Biochemist: The target is a DUF4878 domain-containing protein from an unclassified Bacteroides, possibly just one domain of it.

Its sequence is MAYKFVFLQITLIICISCGRSPENEVKSSTINFARAFYSLNFQEAKKYCISGTSPEFDYYVSNITQESIDALKKAGEVQVEILDININNESLSARVKCRVTNCLKINPIEGASIVEKQSEKIYNLKKSGKDWLIDLH

The starting minibinder, 79 residues long, is NIIKKIIKKILKIFRILKYMVLRLGDSEEGKKAIKKLIKAIDIFYEIIDELEKAEEDDEELKQYKKDVKLIRDILKQFL

Predicted structure:
Amino acid sequence: MAYKFVFLQITLIICISCGRSPENEVKSSTINFARAFYSLNFQEAKKYCISGTSPEFDYYVSNITQESIDALKKAGEVQVEILDININNESLSARVKCRVTNCLKINPIEGASIVEKQSEKIYNLKKSGKDWLIDLH
Amino acid sequence: NIIKKIIKKILKIFRILKYMVLRLGDSEEGKKAIKKLIKAIDIFYEIIDELEKAEEDDEELKQYKKDVKLIRDILKQFL
Repeated sequence: MAYKFVFLQITLIICISCGRSPENEVKSSTINFARAFYSLNFQEAKKYCISGTSPEFDYYVSNITQESIDALKKAGEVQVEILDININNESLSARVKCRVTNCLKINPIEGASIVEKQSEKIYNLKKSGKDWLIDLH
Repeated sequence: NIIKKIIKKILKIFRILKYMVLRLGDSEEGKKAIKKLIKAIDIFYEIIDELEKAEEDDEELKQYKKDVKLIRDILKQFL
């Protein structure tokens, strides 16, 4: 009786540990980042990023208008689908291709904001400490 | 109508300044710059609010207030 409980406890520990593979963490960070970013929750999105931003990120954030907000409300919820994951264990980096549903686009000059039904995105990640984080640099 | 054209230009300037302060990143300088820009935005919001009271129910001025508030609210996410 006692050895059956110990075996069950060891089995549960192994199952929990197997759920934290690098591929699963890379997938989770990408989904969480893109969902937050395209929902305009930048405080949440930054949790999944290495410190710092890119000029493209800052330009996008800076040009959001009320028209952009209204277009997002009409389009529906942001969804993210992982298409491809490539992990390089020597450099501790990853490249993820995903598809974003209801992707807000900002015209860099004076165009109207539009929501694309689907848009493909490529993200680079690096391992930072124990976490895999989006690298916007 | 000249006043409304000036307000639109100032909104563009605030978007440019927003970009510039975001480029400073998560640094202490960047956060200080964001706080100062928010103060300037709040003053501009108050000016538009006074103009809206004088022009009673002007829909364009109401929209400009929303636009200014949006810039402020997004900036606060980076503090």

What is the site like?

Structural biologist: It is a patch of helices and loops where the target's hydrophobic Phe42, Phe57, Val61, Ile64 and Ile69 lie among polar residues such as Lys46, Asp58 and Gln66. The binder meets it mainly with helices 1 and 3. However plausible they seem, the structures and binding effects here are all computed, not measured.

Biochemist: Call the best design so far the template, and judge each candidate against it. What happens with phenylalanine in place of the binder's Leu70?

Structural biologist: Leu70, on helix 3, rests against the target's Ile64, Thr65 and Ile69. The candidate ranks far worse. No reliable binding pose emerges, perhaps because a rigid ring is too bulky for that spot.

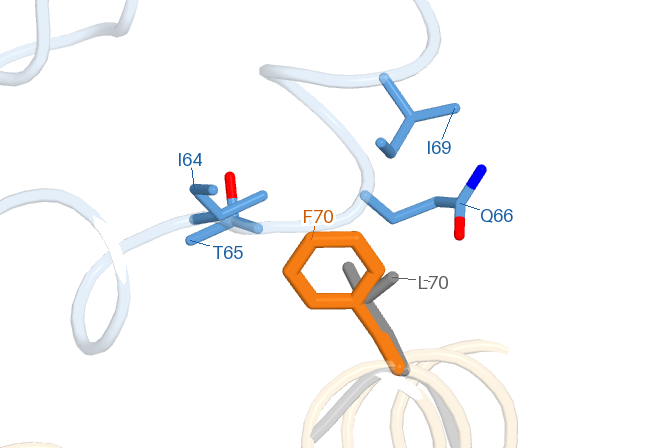
Phenylalanine (orange) in place of Leu70 (gray), overlaid on the template's pose, with target Ile64, Thr65, Gln66 and Ile69 in blue. The close-ups each come from a single predicted structure, whose polar contacts are dashed; the text follows the consensus of the predictions, so the two can differ.

Biochemist: And tryptophan in place of Phe78?

Structural biologist: That helix 3 ring touches the target's Phe42, Lys46, Phe57 and Val61. Tryptophan ranks much worse. It reaches the same residues, so the contacts don't explain the loss, though the larger ring may fit them less comfortably.

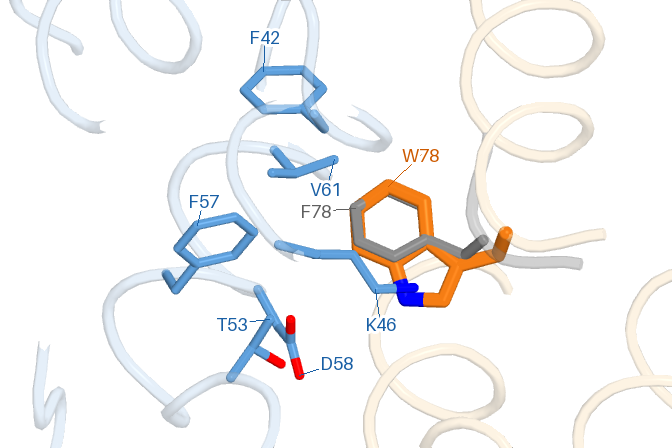
Tryptophan in place of Phe78, with target residues including Phe42, Lys46, Phe57 and Val61.

Biochemist: What about isoleucine in place of Ala54?

Structural biologist: Ala54 sits on helix 2 and has no lasting contact with the target. The ranking hardly moves, so the template stays. Isoleucine doesn't engage the target either.

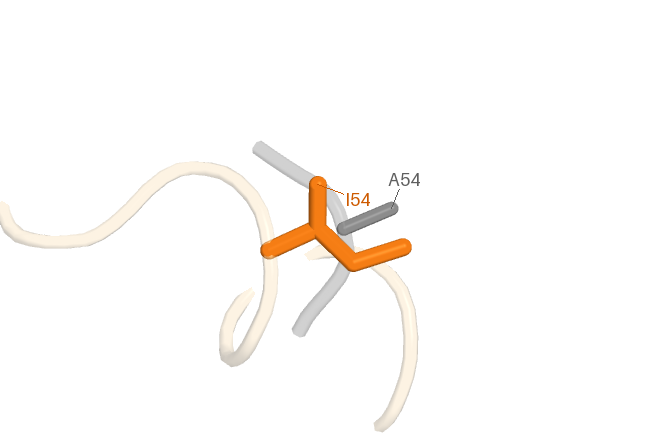
Isoleucine in place of Ala54, with no target residue near enough to show.

Biochemist: Suppose we have valine in place of Ile48.

Structural biologist: Ile48 is also on helix 2, off the interface. This candidate ranks better and becomes the template. Valine makes no steady contact itself, but the binder's Gln63 and Lys66 now lean on the target's Gln66, and the binder's Asp67 hydrogen-bonds to that residue's backbone. A smaller side chain may let the helices settle differently, an indirect effect.

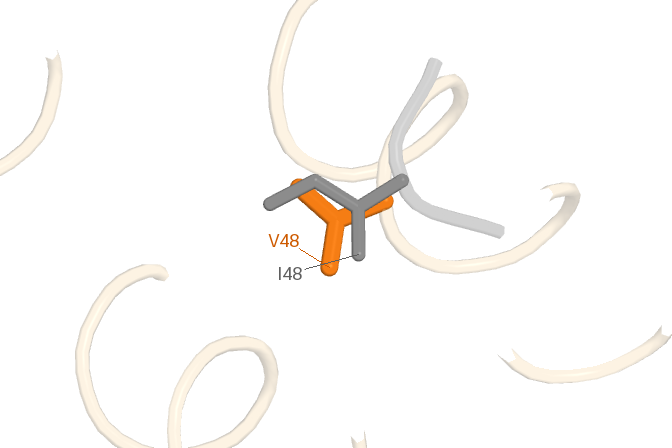
Valine in place of Ile48, with no target residue within drawing range.

Biochemist: How does tryptophan in place of Leu70 fare?

Structural biologist: The leucine still lies against the target's Ile64, Thr65 and Ile69, and the substitution ranks far worse. Tryptophan keeps only Ile69, while the binder's Gln77 loses touch with the target's Asn41. As with phenylalanine, a large ring probably cannot settle here.

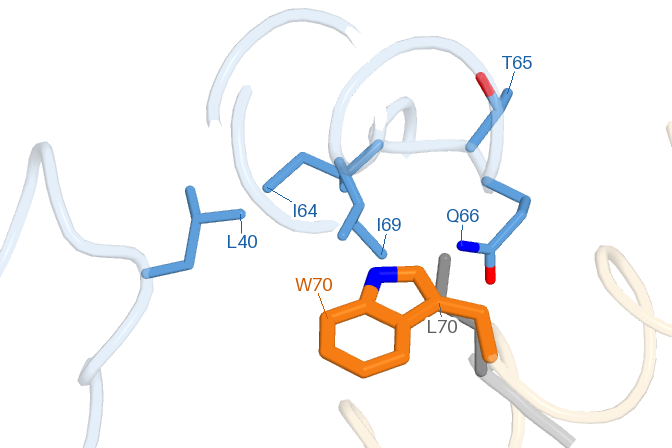
Tryptophan in place of Leu70, near target Leu40, Ile64, Thr65, Gln66 and Ile69.

Biochemist: And methionine in place of Gln77?

Structural biologist: From helix 3, Gln77 hydrogen-bonds to the target backbone at Leu40, Phe42 and Gln43, and lies against Asn41 and Phe42. With methionine the design ranks much worse, and it cannot be placed on the target with confidence. Methionine is similar in length but has no amide, so losing those hydrogen bonds is the likely cause.

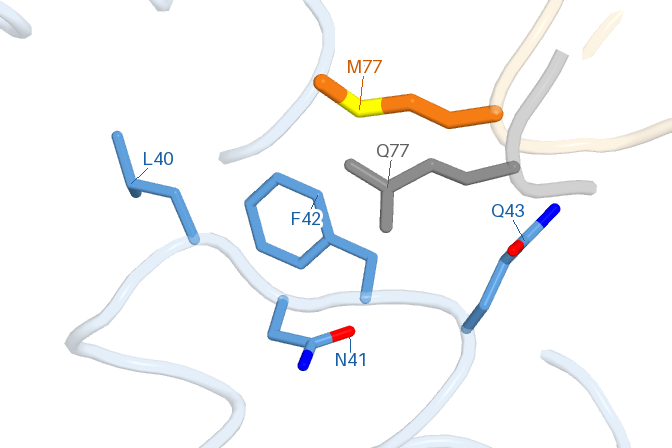
Methionine in place of Gln77, with target Leu40, Asn41, Phe42 and Gln43.

Biochemist: Take two together, lysine in place of Glu59 and valine in place of Leu70.

Structural biologist: Both are on helix 3, Glu59 without a steady partner and Leu70 against the target's Ile64, Thr65 and Ile69. The pair ranks better, and both substitutions enter the template. Val70 keeps those neighbours and adds the target's Gln66, which the binder's Gln63 no longer touches. Lys59 has no stable contact. A compact hydrophobic group may suit position 70, but the charge reversal could contribute too, so neither gets sole credit.

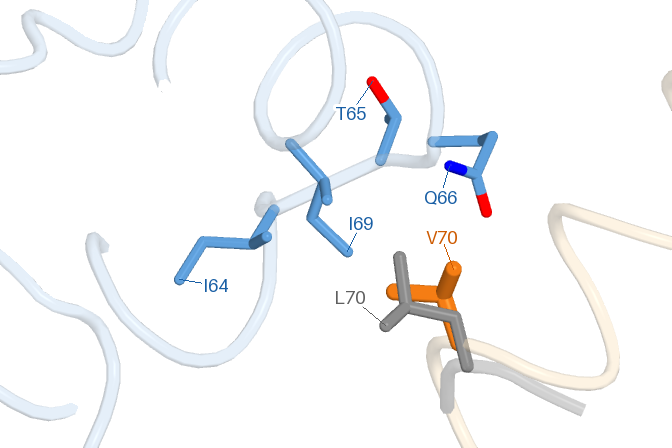
Valine in place of Leu70, beside target Ile64, Thr65, Gln66 and Ile69.

Biochemist: What does glycine in place of Asp57 do?

Structural biologist: Asp57 lies in a binder loop with no regular target contact. The candidate ranks about level and isn't kept. Glycine finds no partner either, and the loop presumably tolerates its flexibility.

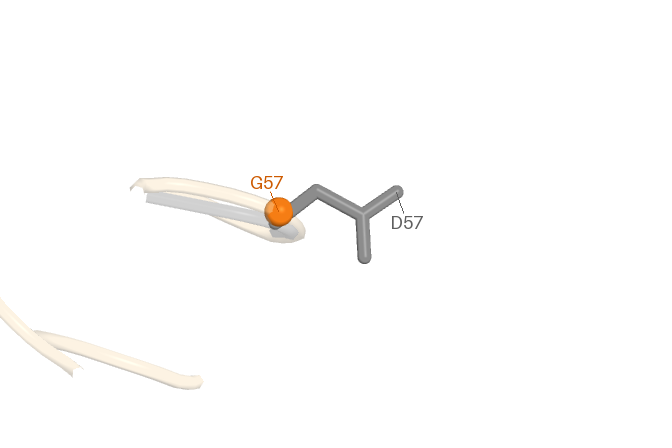
Glycine in place of Asp57, with no target residue close enough to appear.

Biochemist: How about tryptophan in place of Leu22, with threonine in place of Val70?

Structural biologist: Leu22, on helix 1, touches the target's Asp58 and Val61, while Val70 meets its Ile64, Thr65, Gln66 and Ile69. Together the substitutions rank far worse. Trp22 spreads over the target's Phe37, Phe42, Lys46, Thr53, Val61 and Leu136, with hydrogen bonds to Lys46 and Gly52, and the binder's Lys18 and Tyr19 rearrange their contacts. Thr70 touches the target's Thr65 and hydrogen-bonds to Gln66 but leaves both isoleucines. A displaced helix 1 or lost hydrophobic packing could be responsible. Extra contacts need not improve predicted binding.

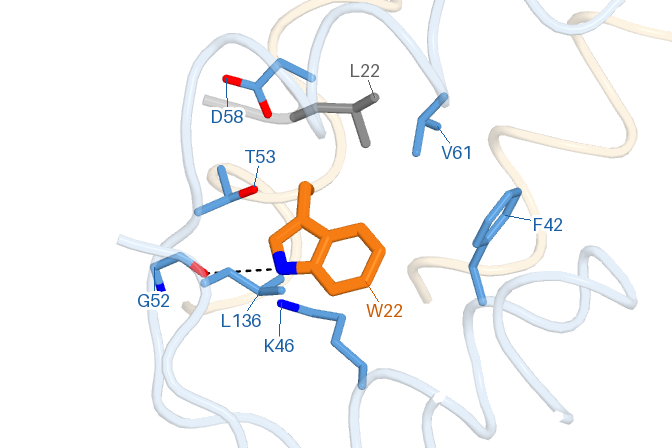
Tryptophan in place of Leu22, with the old binder overlaid on the new pose, near target Phe42, Lys46, Thr53, Asp58 and Val61.

Biochemist: And lysine in place of Leu22, alone?

Structural biologist: That replaces the leucine lying on the target's Asp58 and Val61, and it ranks much worse. The predictions settle on no dependable pose. Although lysine could in principle pair with Asp58, partly burying a charge beside Val61 probably costs more.

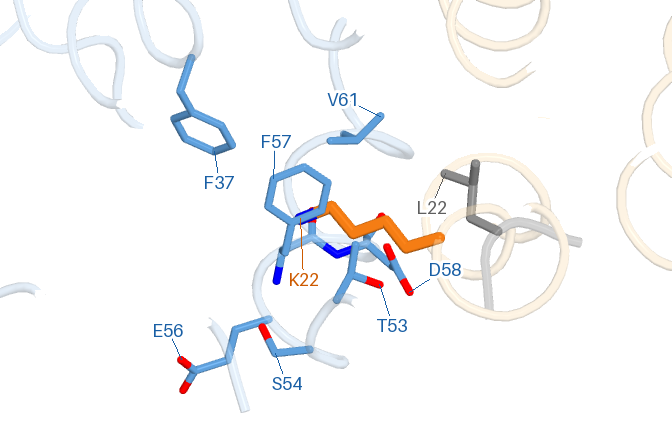
Lysine in place of Leu22, overlaid on the template's pose, near target Thr53, Phe57, Asp58 and Val61.

Biochemist: What of aspartate in place of Ile74?

Structural biologist: Ile74, on helix 3, nestles against the target's Phe42 and Ile64. Aspartate ranks far worse, leaving the pose uncertain. Those hydrophobic neighbours probably offer a carboxylate nothing in return for the water it sheds.

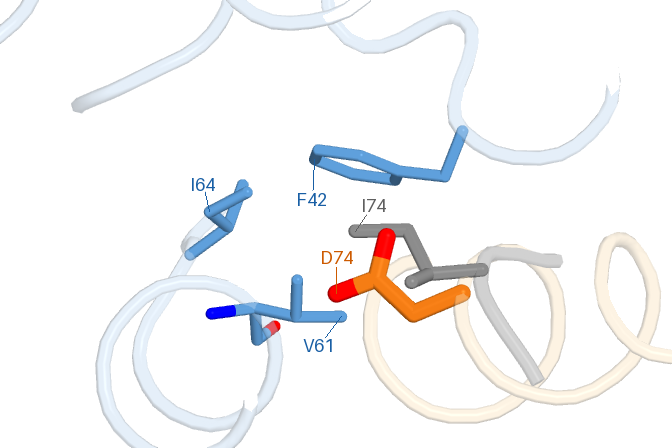
Aspartate in place of Ile74, overlaid on the template's pose, with target Phe42, Val61 and Ile64.

Biochemist: And proline in place of Ile74?

Structural biologist: The same contacts with the target's Phe42 and Ile64 are involved, and this too ranks far worse. Again there is no trustworthy pose. Proline lacks the backbone hydrogen a helix needs, so it may distort helix 3 as well as shorten the side chain's reach.

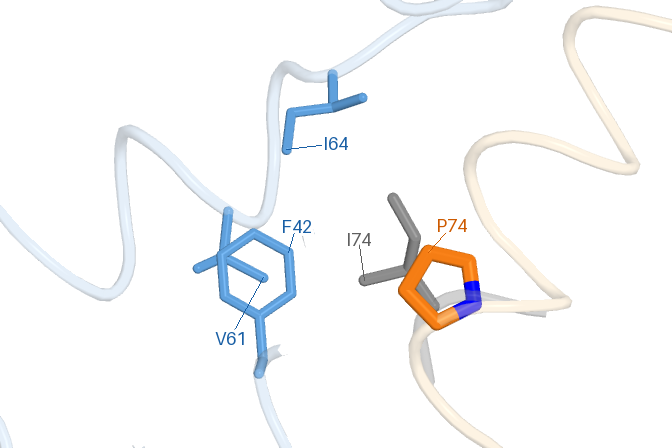
Proline in place of Ile74, superimposed on the template's pose, beside target Phe42, Val61 and Ile64.

Biochemist: What happens with alanine in place of Lys18?

Structural biologist: Lys18, on helix 1, lies along the target's Val61 and Ser62 and hydrogen-bonds to the Val61 backbone. Alanine ranks better and joins the template. It only grazes Ser62, and the binder's Tyr19 loses its backbone hydrogen bond to that serine, but the binder's Arg15 gains contact with the target's Asn63. Perhaps confining a long, charged side chain costs more than its hydrogen bond repays.

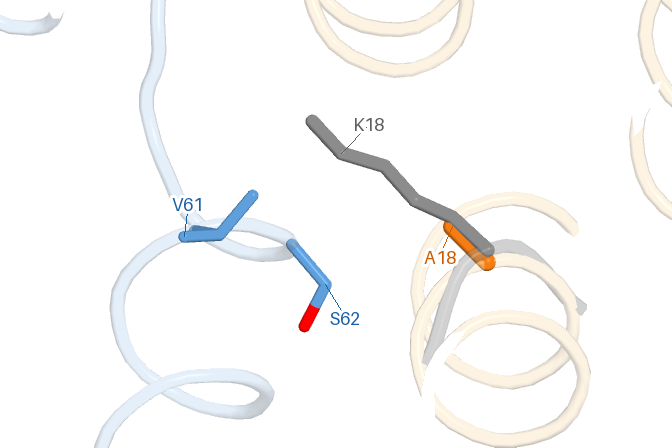
Alanine in place of Lys18, with target Val61 and Ser62.

Biochemist: Consider glutamine in place of Asp26, plus alanine in place of Gln77.

Structural biologist: Asp26, in a loop, forms a salt bridge with the target's Lys46, and Gln77 bonds to the target backbone at Leu40, Phe42 and Gln43. This candidate ranks much worse. Gln26 touches Lys46 without the charge pairing, and Ala77 merely brushes Gln43. The binder's Ile74 picks up the target's Val61, while the Arg15 contact goes. Given the methionine result, I suspect the missing amide at 77, but the salt bridge may matter too.

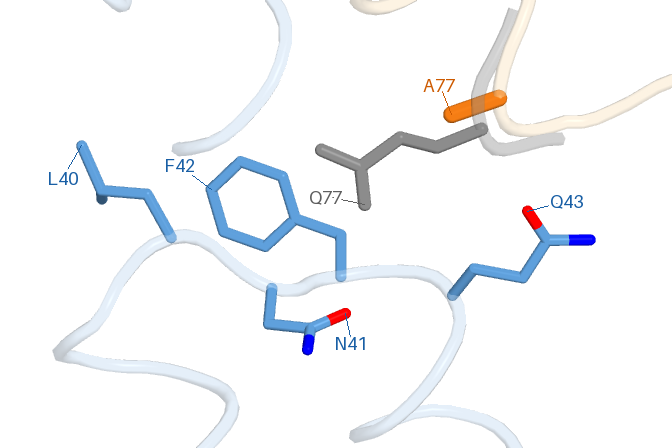
Alanine in place of Gln77, near target Leu40, Asn41, Phe42 and Gln43.

Biochemist: How does tyrosine in place of Lys8 compare?

Structural biologist: Lys8, on helix 1, makes a salt bridge with the target's Glu110. The ranking is essentially unchanged, and lysine stays. Tyrosine holds no steady contact, which suggests that this bridge adds little to predicted binding.

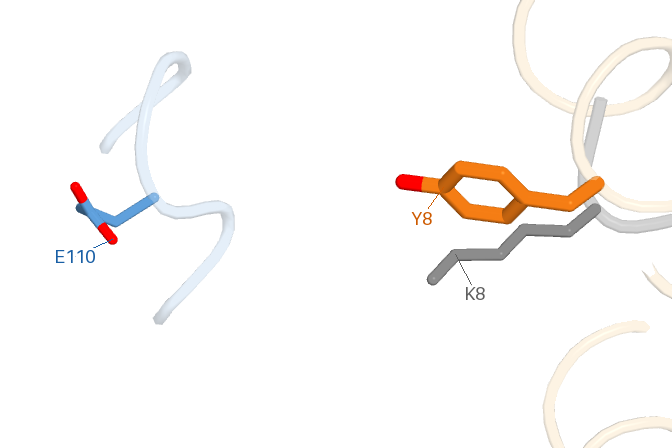
Tyrosine in place of Lys8, with target Glu110.

Biochemist: And leucine in place of Phe78?

Structural biologist: The ring sits among the target's Phe42, Lys46, Phe57 and Val61. Leucine ranks about the same and isn't adopted. It retains only Phe42 and Lys46. The binder's Ile74 gains Val61 as Leu22 loses it, and the Arg15 contact disappears. The interface can apparently adjust to a smaller hydrophobic residue here more readily than to tryptophan.

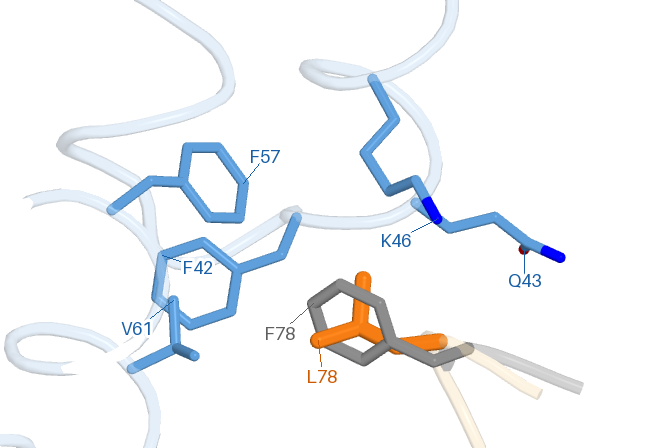
Leucine in place of Phe78, among target Phe42, Gln43, Lys46, Phe57 and Val61.

Biochemist: What about lysine in place of Ala18, with alanine in place of Val70?

Structural biologist: Ala18 just skims the target's Ser62, and Val70 covers its Ile64, Thr65, Gln66 and Ile69. The combination ranks far worse. Lys18 recovers its earlier contacts, Ala70 reaches only Gln66, and the binder's Arg15, Tyr19 and Arg23 all give up some contact. Restoring lysine probably explains part of the drop, and alanine may be too short to reach the isoleucines.

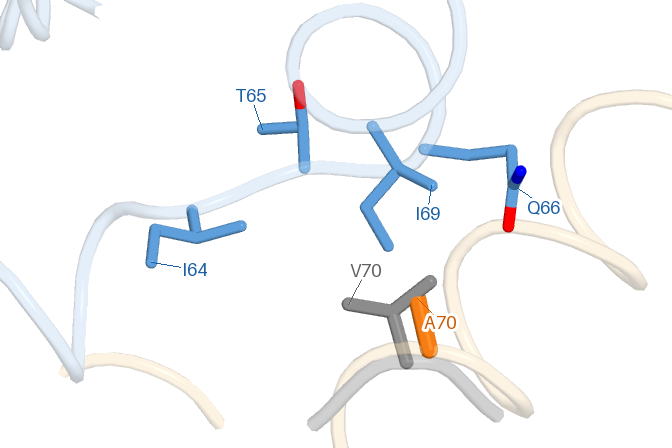
Alanine in place of Val70, with target Ile64, Thr65, Gln66 and Ile69.

Biochemist: Which design comes out best overall?

Structural biologist: The one carrying Ala18, Val48, Lys59 and Val70. It ranks far better than the start, and its interface is predicted with confidence.

Its sequence is NIIKKIIKKILKIFRILAYMVLRLGDSEEGKKAIKKLIKAIDIFYEIVDELEKAEEDDKELKQYKKDVKVIRDILKQFL

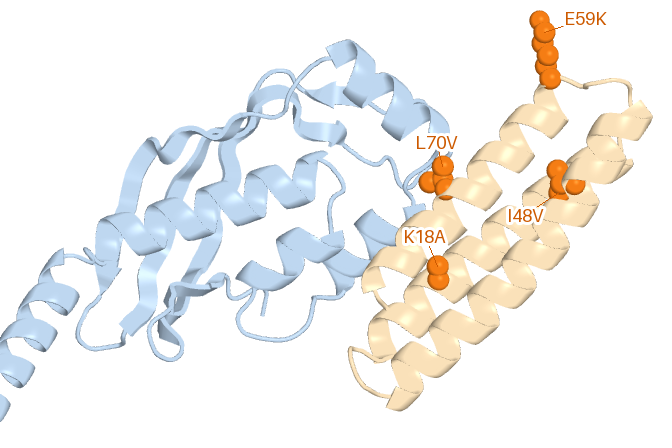
The whole final complex, with the target pale blue, the binder pale orange and side chains that differ from the start as orange spheres.

Biochemist: So what does this target want from a binder?

Structural biologist: The predictions favor hydrophobic side chains of closely matched size. That means leucine at binder position 22 against the target's Val61, isoleucine at 74 against its Phe42 and Ile64, phenylalanine or leucine at 78, and a branched aliphatic residue at 70, valine in the best design. They also favor glutamine at 77, whose amide can bond to the target's backbone, alanine over lysine at 18 and, away from the interface, valine at 48.

The binder's Tyr19 and Arg23 lie on the target's Pro55 and Asp58, and its Asp26 pairs with the target's Lys46, but no candidate isolates their worth. The salt bridge from Lys8 looks dispensable.

The predictions argue against aromatic rings at 70, tryptophan at 78, lysine at 22, aspartate or proline at 74, and losing the amide at 77. Tryptophan at 22 and threonine or alanine at 70 also look unfavorable, though each appears only alongside another substitution.